The target is an archaeal cytidylate kinase, an enzyme that phosphorylates CMP.

Target sequence: MKITISGPPGSGTTTVAKIVAEKLGLKLISAGDVFRQLAAKKGMTVEEFSQYAEENPEIDRLIDQTQKEMAEKEKNVVVEGRLSGWFVKNADLKVWIFADPEVRYSRIAKREGKDLTVVRQETRLREEFEKRRYWKFYSIDIDNWTIYDLIINSGSFDAEGVVEIILKAVEVKKIKVDQK

The binder is a nanobody, with this starting sequence: DVQLVESGGGLVQPGGSLRLSCAASGRTFSTYSMGWFRQAPGKEREFVVAIDWDDITLDAVSLEGRFTISRDNAKNTVYLQINSLRPEDTAVYYCASKRPRYRGGGFLPSDMDYWGQGTLVTVSS

Modelled complex:
């Protein structure tokens, strides 16, 4: 069973992905796991690799490739990431979680202890640069939601509600854990 | 260290065009993100246009596409082309750069690591 969970910053994907993985008994591949594996491949601590990545911007593409490789090795996995629905082509369920931009900015500002006006401006510029980069490097239009099996507004449901909708979709699609 | 020197500012008529240059010296230029900012009298410094390390560009929507950034890595130089100049474009124009950031970089003034001294553009009536 492979599930991808994706969404813009502040949409609640990390919390939802963790709970879905726990309830289904699946492994979770997060951004932290990708960083740890890349750091290990370079013979670096996570702290050393973080500094290395600041000086080597092509690392973003290597992170995307590493996530794909890690997901290919696992039979029963939740892959959480912005592009995971595009890169994990054989996923049984692809989920996009969004919320209104102002809801997302408020969540980010609270989480990071930052001023809302600053977060709004930072996040808008970052998302636009990321969208253009995904198009340039991968020919991916991040606003094209047609690849997803399920699209959920996390402004309309709490985290547990979003999880229950995902679990019901797994049931309705008759997706089964792959036996080893 | 990175040093940035702007040039090409001056007096220009409304509806005219102007090209600003930013010469960079010091460490690796081609991997840095570059931006142009401006500060009108009595205003805060504001984002105009940027080019990221991978040559992706973004401009301020309020400027209606009149401002274009380009980069020449062989000359370690960034350019700002300003078209259809208006009196409200009168400002000191700053070149700025930042080191690449994994998934964490914005283009607010507070995000920039290095600044030039600025070049004055005056649009007369």
């Amino acid at each position: 069973m492979k599930i991808t969970i994706s969404g813009p910053p502040g949409s609640g994907t990390t919390t939802v992905a963790k709970i879905v993985a726990e309830k289904l008994g699946l492994k979770l591949i997060s951004a932290g796991d990708v960083f740890r594996q890349l750091a290990a491949k370079k013979g670096m601590t996570v702290e050393e690799f973080s500094q290395y990545a600041e000086e080597n911007p092509e690392i973003d593409r290597l992170i995307d490739q590493t996530q794909k490789e890690m997901a290919e090795k696992e039979k029963n996995v939740v892959v959480e990431g912005r592009l995971s629905g595009w890169f994990v082509k054989n996923a049984d369920l692809k989920v996009w979680i969004f919320a209104d931009p102002e809801v997302r900015y408020s969540r980010i500002a609270k989480r990071e202890g930052k001023d809302l006006t600053v977060v709004r401006q930072e996040t808008r510029l970052r998302e636009e640069f990321e969208k253009r980069r995904y198009w340039k490097f991968y020919s991916i239009d991040i606003d094209n939601w047609t690849i997803y099996d399920l699209i959920i507004n996390s402004g309309s449901f709490d985290a547990e509600g979003v999880v229950e909708i995902i679990l019901k979709a797994v049931e309705v699609k008759k997706i089964k854990v792959d036996q080893k | 260290d990175v040093q940035l020197v702007e040039s090409g500012g001056g007096l220009v008529q409304p509806g005219g065009s102007l090209r600003l240059s930013c010469a960079a010296s010091g460490r690796t230029f081609s991997t840095y993100s570059m931006g142009w900012f401006r500060q009108a009298p009595g205003k805060e410094r504001e984002f105009v246009v940027a080019i990221d390390w991978d040559d992706i560009t973004l401009d301020a929507v309020s400027l209606e596409g009149r401002f274009t950034i380009s980069r020449d890595n062989a000359k370690n130089t960034v350019y700002l082309q300003i078209n259809s100049l208006r009196p409200e474009d009168t400002a000191v124009y700053y070149c700025a750069s930042k080191r690449p950031r994994y998934r964490g970089g914005g283009f607010l003034p507070s995000d920039m690591d290095y600044w030039g001294q600025g070049t004055l553009v005056t649009v007369s009536s």

The site spans helical stretches of the target, E54 to R61 and V118 to F137, where charged and hydrophobic side chains mix. Numbering is sequential along each chain and follows no antibody scheme. Every structure and binding effect here is computed, not measured. Each mutant is compared with the parent, the best binder so far.

## Mutant 1

The starting nanobody has no reliable pose, so its contacts are unknown. What happens when CDR3 takes R to N at position 101, R to T at 103 and L to K at 108?

Result: The mutations are predicted to impair binding and are dropped. The pose remains uncertain, leaving no contacts to explain why.

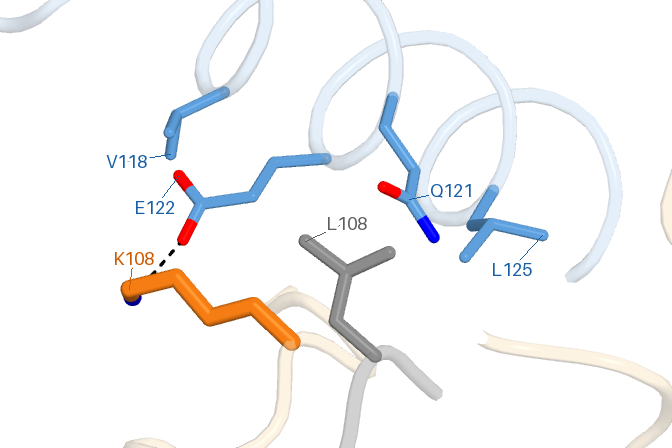
L to K at 108, with the old side chain gray, the new one orange and target V118, Q121, E122 and L125 blue. Here and below, any dashes link polar atoms that lie close in one sampled model; the discussion ignores those that don't recur across predictions.

## Mutant 2

From the same parent, what follows from I to D at position 56 in CDR2, plus Y to W at 102 and L to Y at 108 in CDR3?

Result: This set is expected to reduce affinity and is discarded. No dependable pose emerges to suggest a cause.

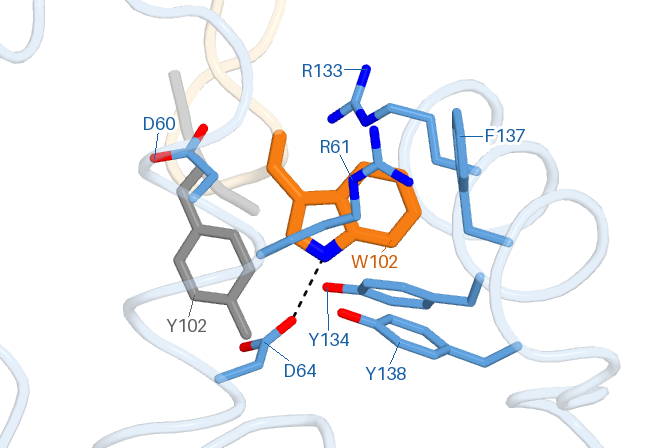
Y to W at 102, with the parent overlaid on the mutant's pose, beside target D60, R133 and F137.

## Mutant 3

How does the starting design respond to P to S at position 100 and R to L at 101, neighbors in CDR3?

Result: The pair is predicted to impair binding, so the parent stays. The placement is again too uncertain to interpret.

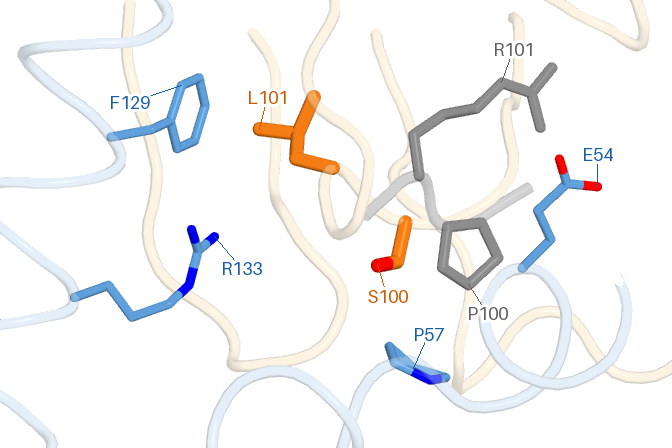
P to S at 100 and R to L at 101, with target E54, P57, F129 and R133.

## Mutant 4

What about L to R at position 58 in CDR2 and F to L at 107 in CDR3?

Result: These mutations are expected to reduce affinity and are not kept. Without a trustworthy pose, the reason is unknown.

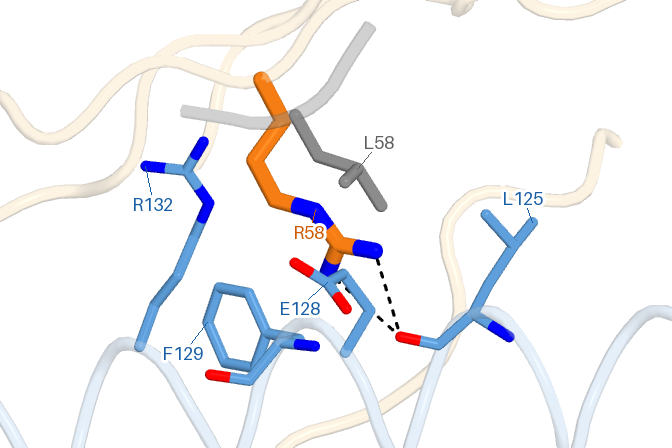
L to R at 58, with target L125, E128, F129 and R132.

## Mutant 5

What comes of T to S at position 57 and L to V at 58 in CDR2, with P to G at 100 in CDR3?

Result: The trio is predicted to improve binding greatly, and this mutant becomes the parent. A clear pose appears: binder V58 rests against target L125, E128 and F129, binder S57 makes a backbone hydrogen bond with target R132, and binder G100 grazes target E54. Compact valine may suit the helix surface while glycine frees CDR3, but their contributions cannot be separated.

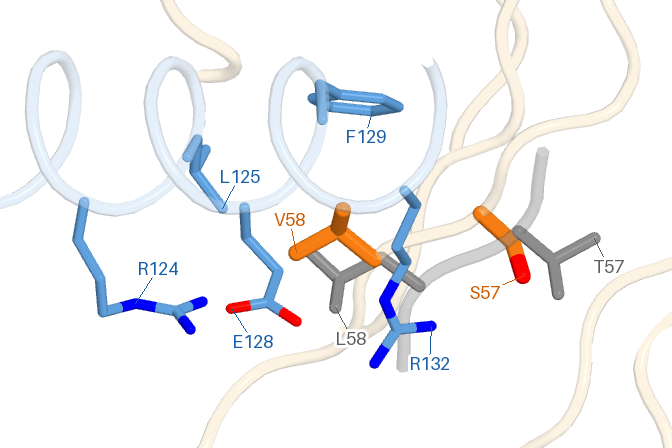
L to V at 58 and T to S at 57, with target L125, E128, F129 and R132.

## Mutant 6

In CDR3, Y102 lies against target F129 and G104 brushes target E54. What do Y to R at position 102 and G to E at 104 do?

Result: They are expected to enhance affinity and are carried forward. Binder E104 takes over the contact with target F129 and forms a salt bridge to target R133, while binder R102 only skims target E54. The bridge may outweigh both repulsion from nearby target E130 and binder L108 losing target Q121.

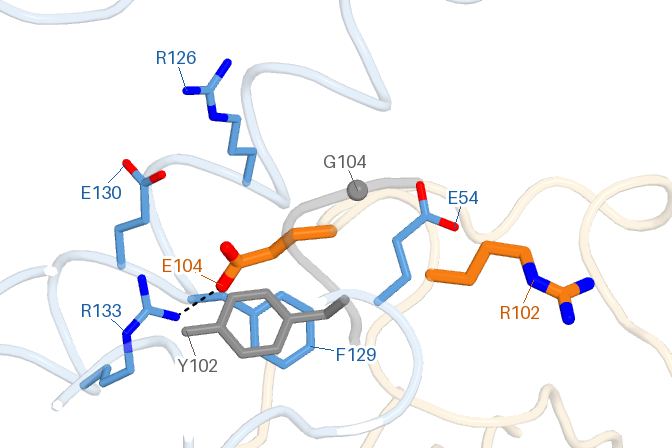
Y to R at 102 and G to E at 104, with the parent overlaid on the mutant's pose, beside target E54, F129 and R133.

## Mutant 7

Binder R101 forms a salt bridge with target D60, close to the positive target R133, and binder F107 covers target L125 and F129. How do R to E at position 101 and F to S at 107 fare?

Result: They are predicted to impair binding severely and are dropped. The pose shifts, binder E101 hardly reaches target D60, and binder S107 makes no lasting contact. Facing an acid with an acid while removing hydrophobic cover probably explains the loss.

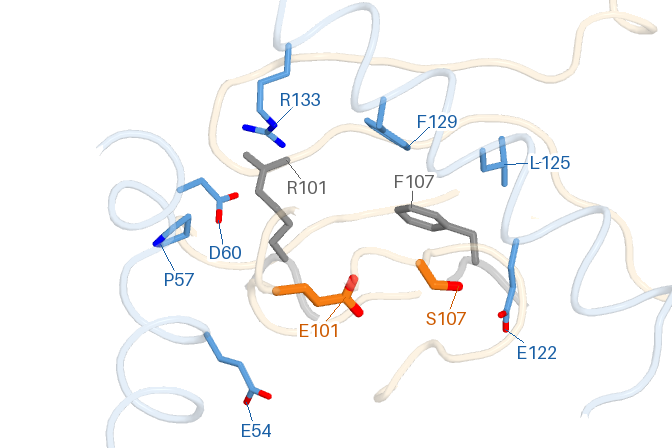
R to E at 101 and F to S at 107, with target D60, L125, F129 and R133.

## Mutant 8

Binder A50, in CDR2, grazes target F129, binder G100 grazes target E54, and binder F107 meets target L125 and F129. What follows from A to M at position 50, G to T at 100 and F to L at 107?

Result: The combination is expected to reduce affinity sharply, and the parent stands. Binder M50 and T100 meet target F129 and P57 respectively, and binder L107 keeps both partners. However, the pose moves, and the salt bridge from binder D54 switches from target R61 to R133. Added bulk may displace the loops.

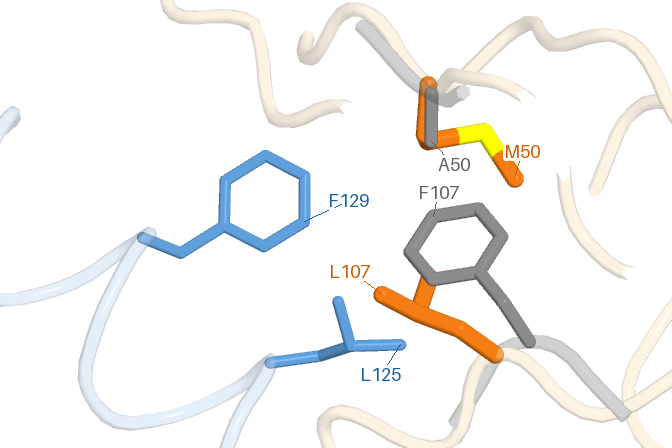
F to L at 107 and A to M at 50, with target L125 and F129.

## Mutant 9

Binder D52, in CDR2, touches target F129, binder R101 pairs with target D60, and binder L108 touches target V118. What happens with D to P at position 52, R to S at 101 and L to Y at 108?

Result: Predicted to impair binding greatly, these mutations are discarded. No reliable pose remains. Proline might distort CDR2 and serine cannot keep the salt bridge, but the cause is unresolved.

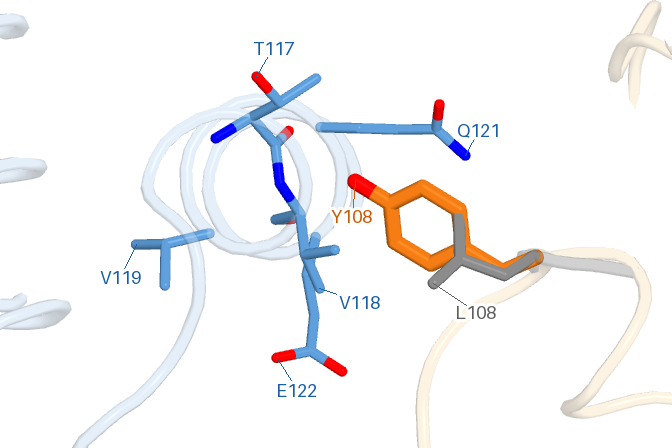
L to Y at 108, overlaid on the parent's pose, with target V118, Q121 and E122.

## Mutant 10

In CDR2, W53 lies across target E55, N56 and P57. In CDR3, G105 skims the target helix from Q121 to F129. What do W to Q at position 53 and G to A at 105 bring?

Result: They are expected to reduce affinity and are not kept. Binder Q53 retains only target P57, and binder A105 has no stable partner. A smaller, polar residue at 53 may cover this patch less well.

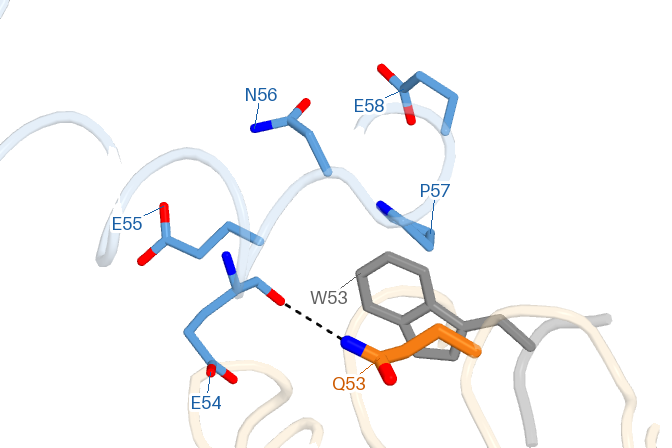
W to Q at 53, with target E55, N56 and P57.

## Mutant 11

Binder I56 nestles among target F129, R132, R133 and K136, while binder G100 brushes target E54. What about I to T at position 56 and G to T at 100?

Result: The pair is predicted to impair binding, so the parent stays. Binder T56 loses target K136, binder T100 meets target P57, and binder D54 again trades target R61 for R133. That switch accompanies both mutants carrying T100, suggesting that threonine there nudges CDR2.

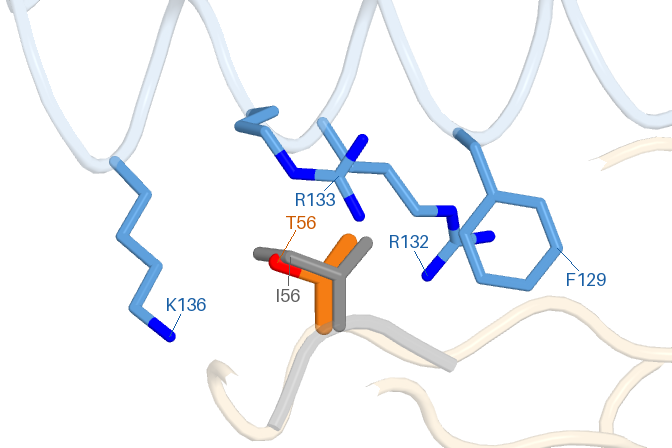
I to T at 56, with target F129, R132, R133 and K136.

## Mutant 12

Binder I56 and V58 both lie against the target helix around F129. How do I to W at position 56 and V to Y at 58 fare?

Result: They are expected to reduce affinity substantially and are dropped. The binder can no longer be placed with confidence, perhaps because two large rings cannot fit here.

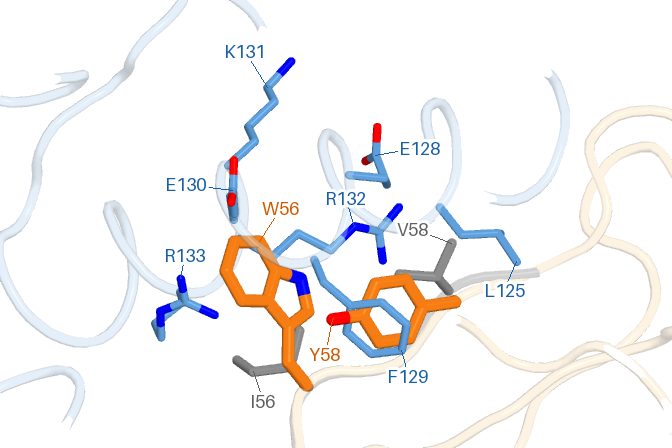
V to Y at 58 and I to W at 56, overlaid on the parent's pose, with target L125, F129 and R132.

## Mutant 13

Binder W53 covers target E55 to P57, and binder R101 sits by target D60 and R133. What comes of W to L at position 53 and R to H at 101?

Result: The mutations are predicted to improve binding, giving a new parent. Binder L53 keeps target E55 and P57. Binder H101 touches target P57, hydrogen bonds to target D60 and makes backbone hydrogen bonds with target E54. Binder R99 also gains a salt bridge to target E55. These polar contacts, with less repulsion from target R133, plausibly account for the gain.

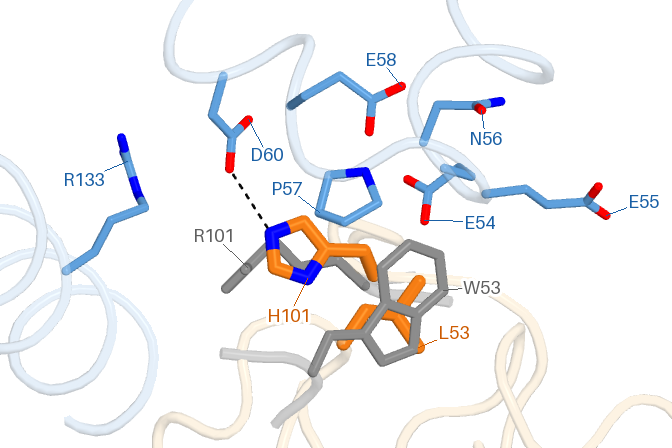
R to H at 101 and W to L at 53, with target E54, E55, P57 and D60.

## Mutant 14

Binder L53 touches target E55 and P57. Binder D54 engages target P57, R61, K136 and F137, while binder E104 now lacks a consistent partner. What follows from L to W at position 53, D to E at 54 and E to Y at 104?

Result: The set is expected to reduce affinity and is discarded. Binder E54 loses target P57, yet binder W53 spreads further and binder Y104 hydrogen bonds to target D60 and R133. The contacts do not readily explain the outcome.

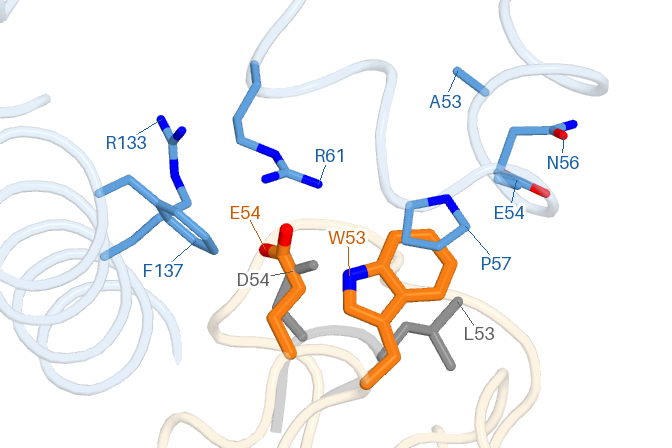
D to E at 54 and L to W at 53, with target N56, P57, R61 and F137.

## Mutant 15

Binder S57 makes a backbone hydrogen bond with target R132, and G106 in CDR3 grazes target E122. What do S to T at position 57 and G to R at 106 do?

Result: Predicted binding is essentially unchanged, and the parent stays. Binder T57 keeps the bond, and binder R106 leans on target E122 without a salt bridge. Any benefit may be offset by binder V58 and F107 losing target L125.

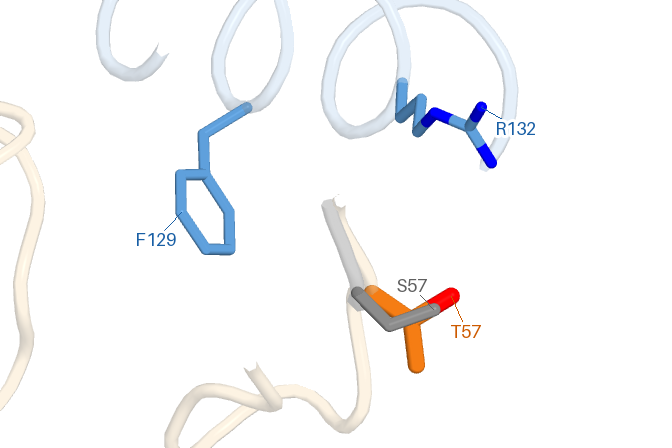
S to T at 57, with target F129 and R132.

## What the target wants

The best design is mutant 13, predicted to bind far better than the start. It includes the mutations of mutants 5 and 6.

Final sequence: DVQLVESGGGLVQPGGSLRLSCAASGRTFSTYSMGWFRQAPGKEREFVVAIDLDDISVDAVSLEGRFTISRDNAKNTVYLQINSLRPEDTAVYYCASKRGHRREGGFLPSDMDYWGQGTLVTVSS

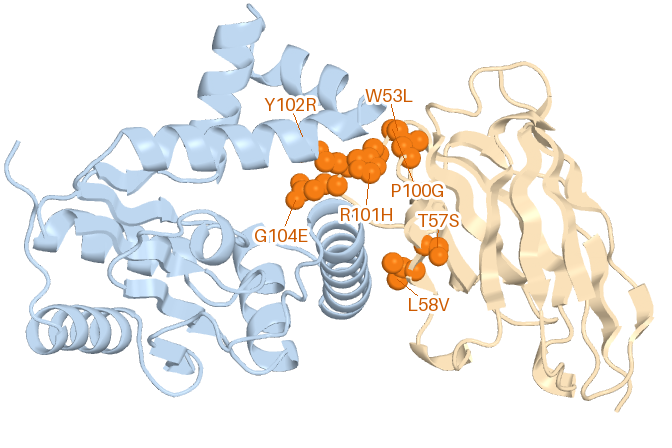
The final complex, with the target pale blue, the binder pale orange and side chains that differ from the start as orange spheres.

Mutations always come in groups here, so single-position preferences are inferences. The predictions favor hydrophobic cover around target L125 and F129, from modestly sized binder I56 and V58 and aromatic binder F107. Around target E54 to R61, they favor leucine at binder position 53, a short acid at 54, hydrogen-bonding histidine at 101, and arginines at 99 and 102 that pair with target E55 and D60. Glycine suits binder position 100, while 57 appears to accept serine or threonine.

The predictions argue against paired large rings at binder positions 56 and 58, added bulk at 50 and 100, proline at 52, an acid at 101 and a small polar residue at 107.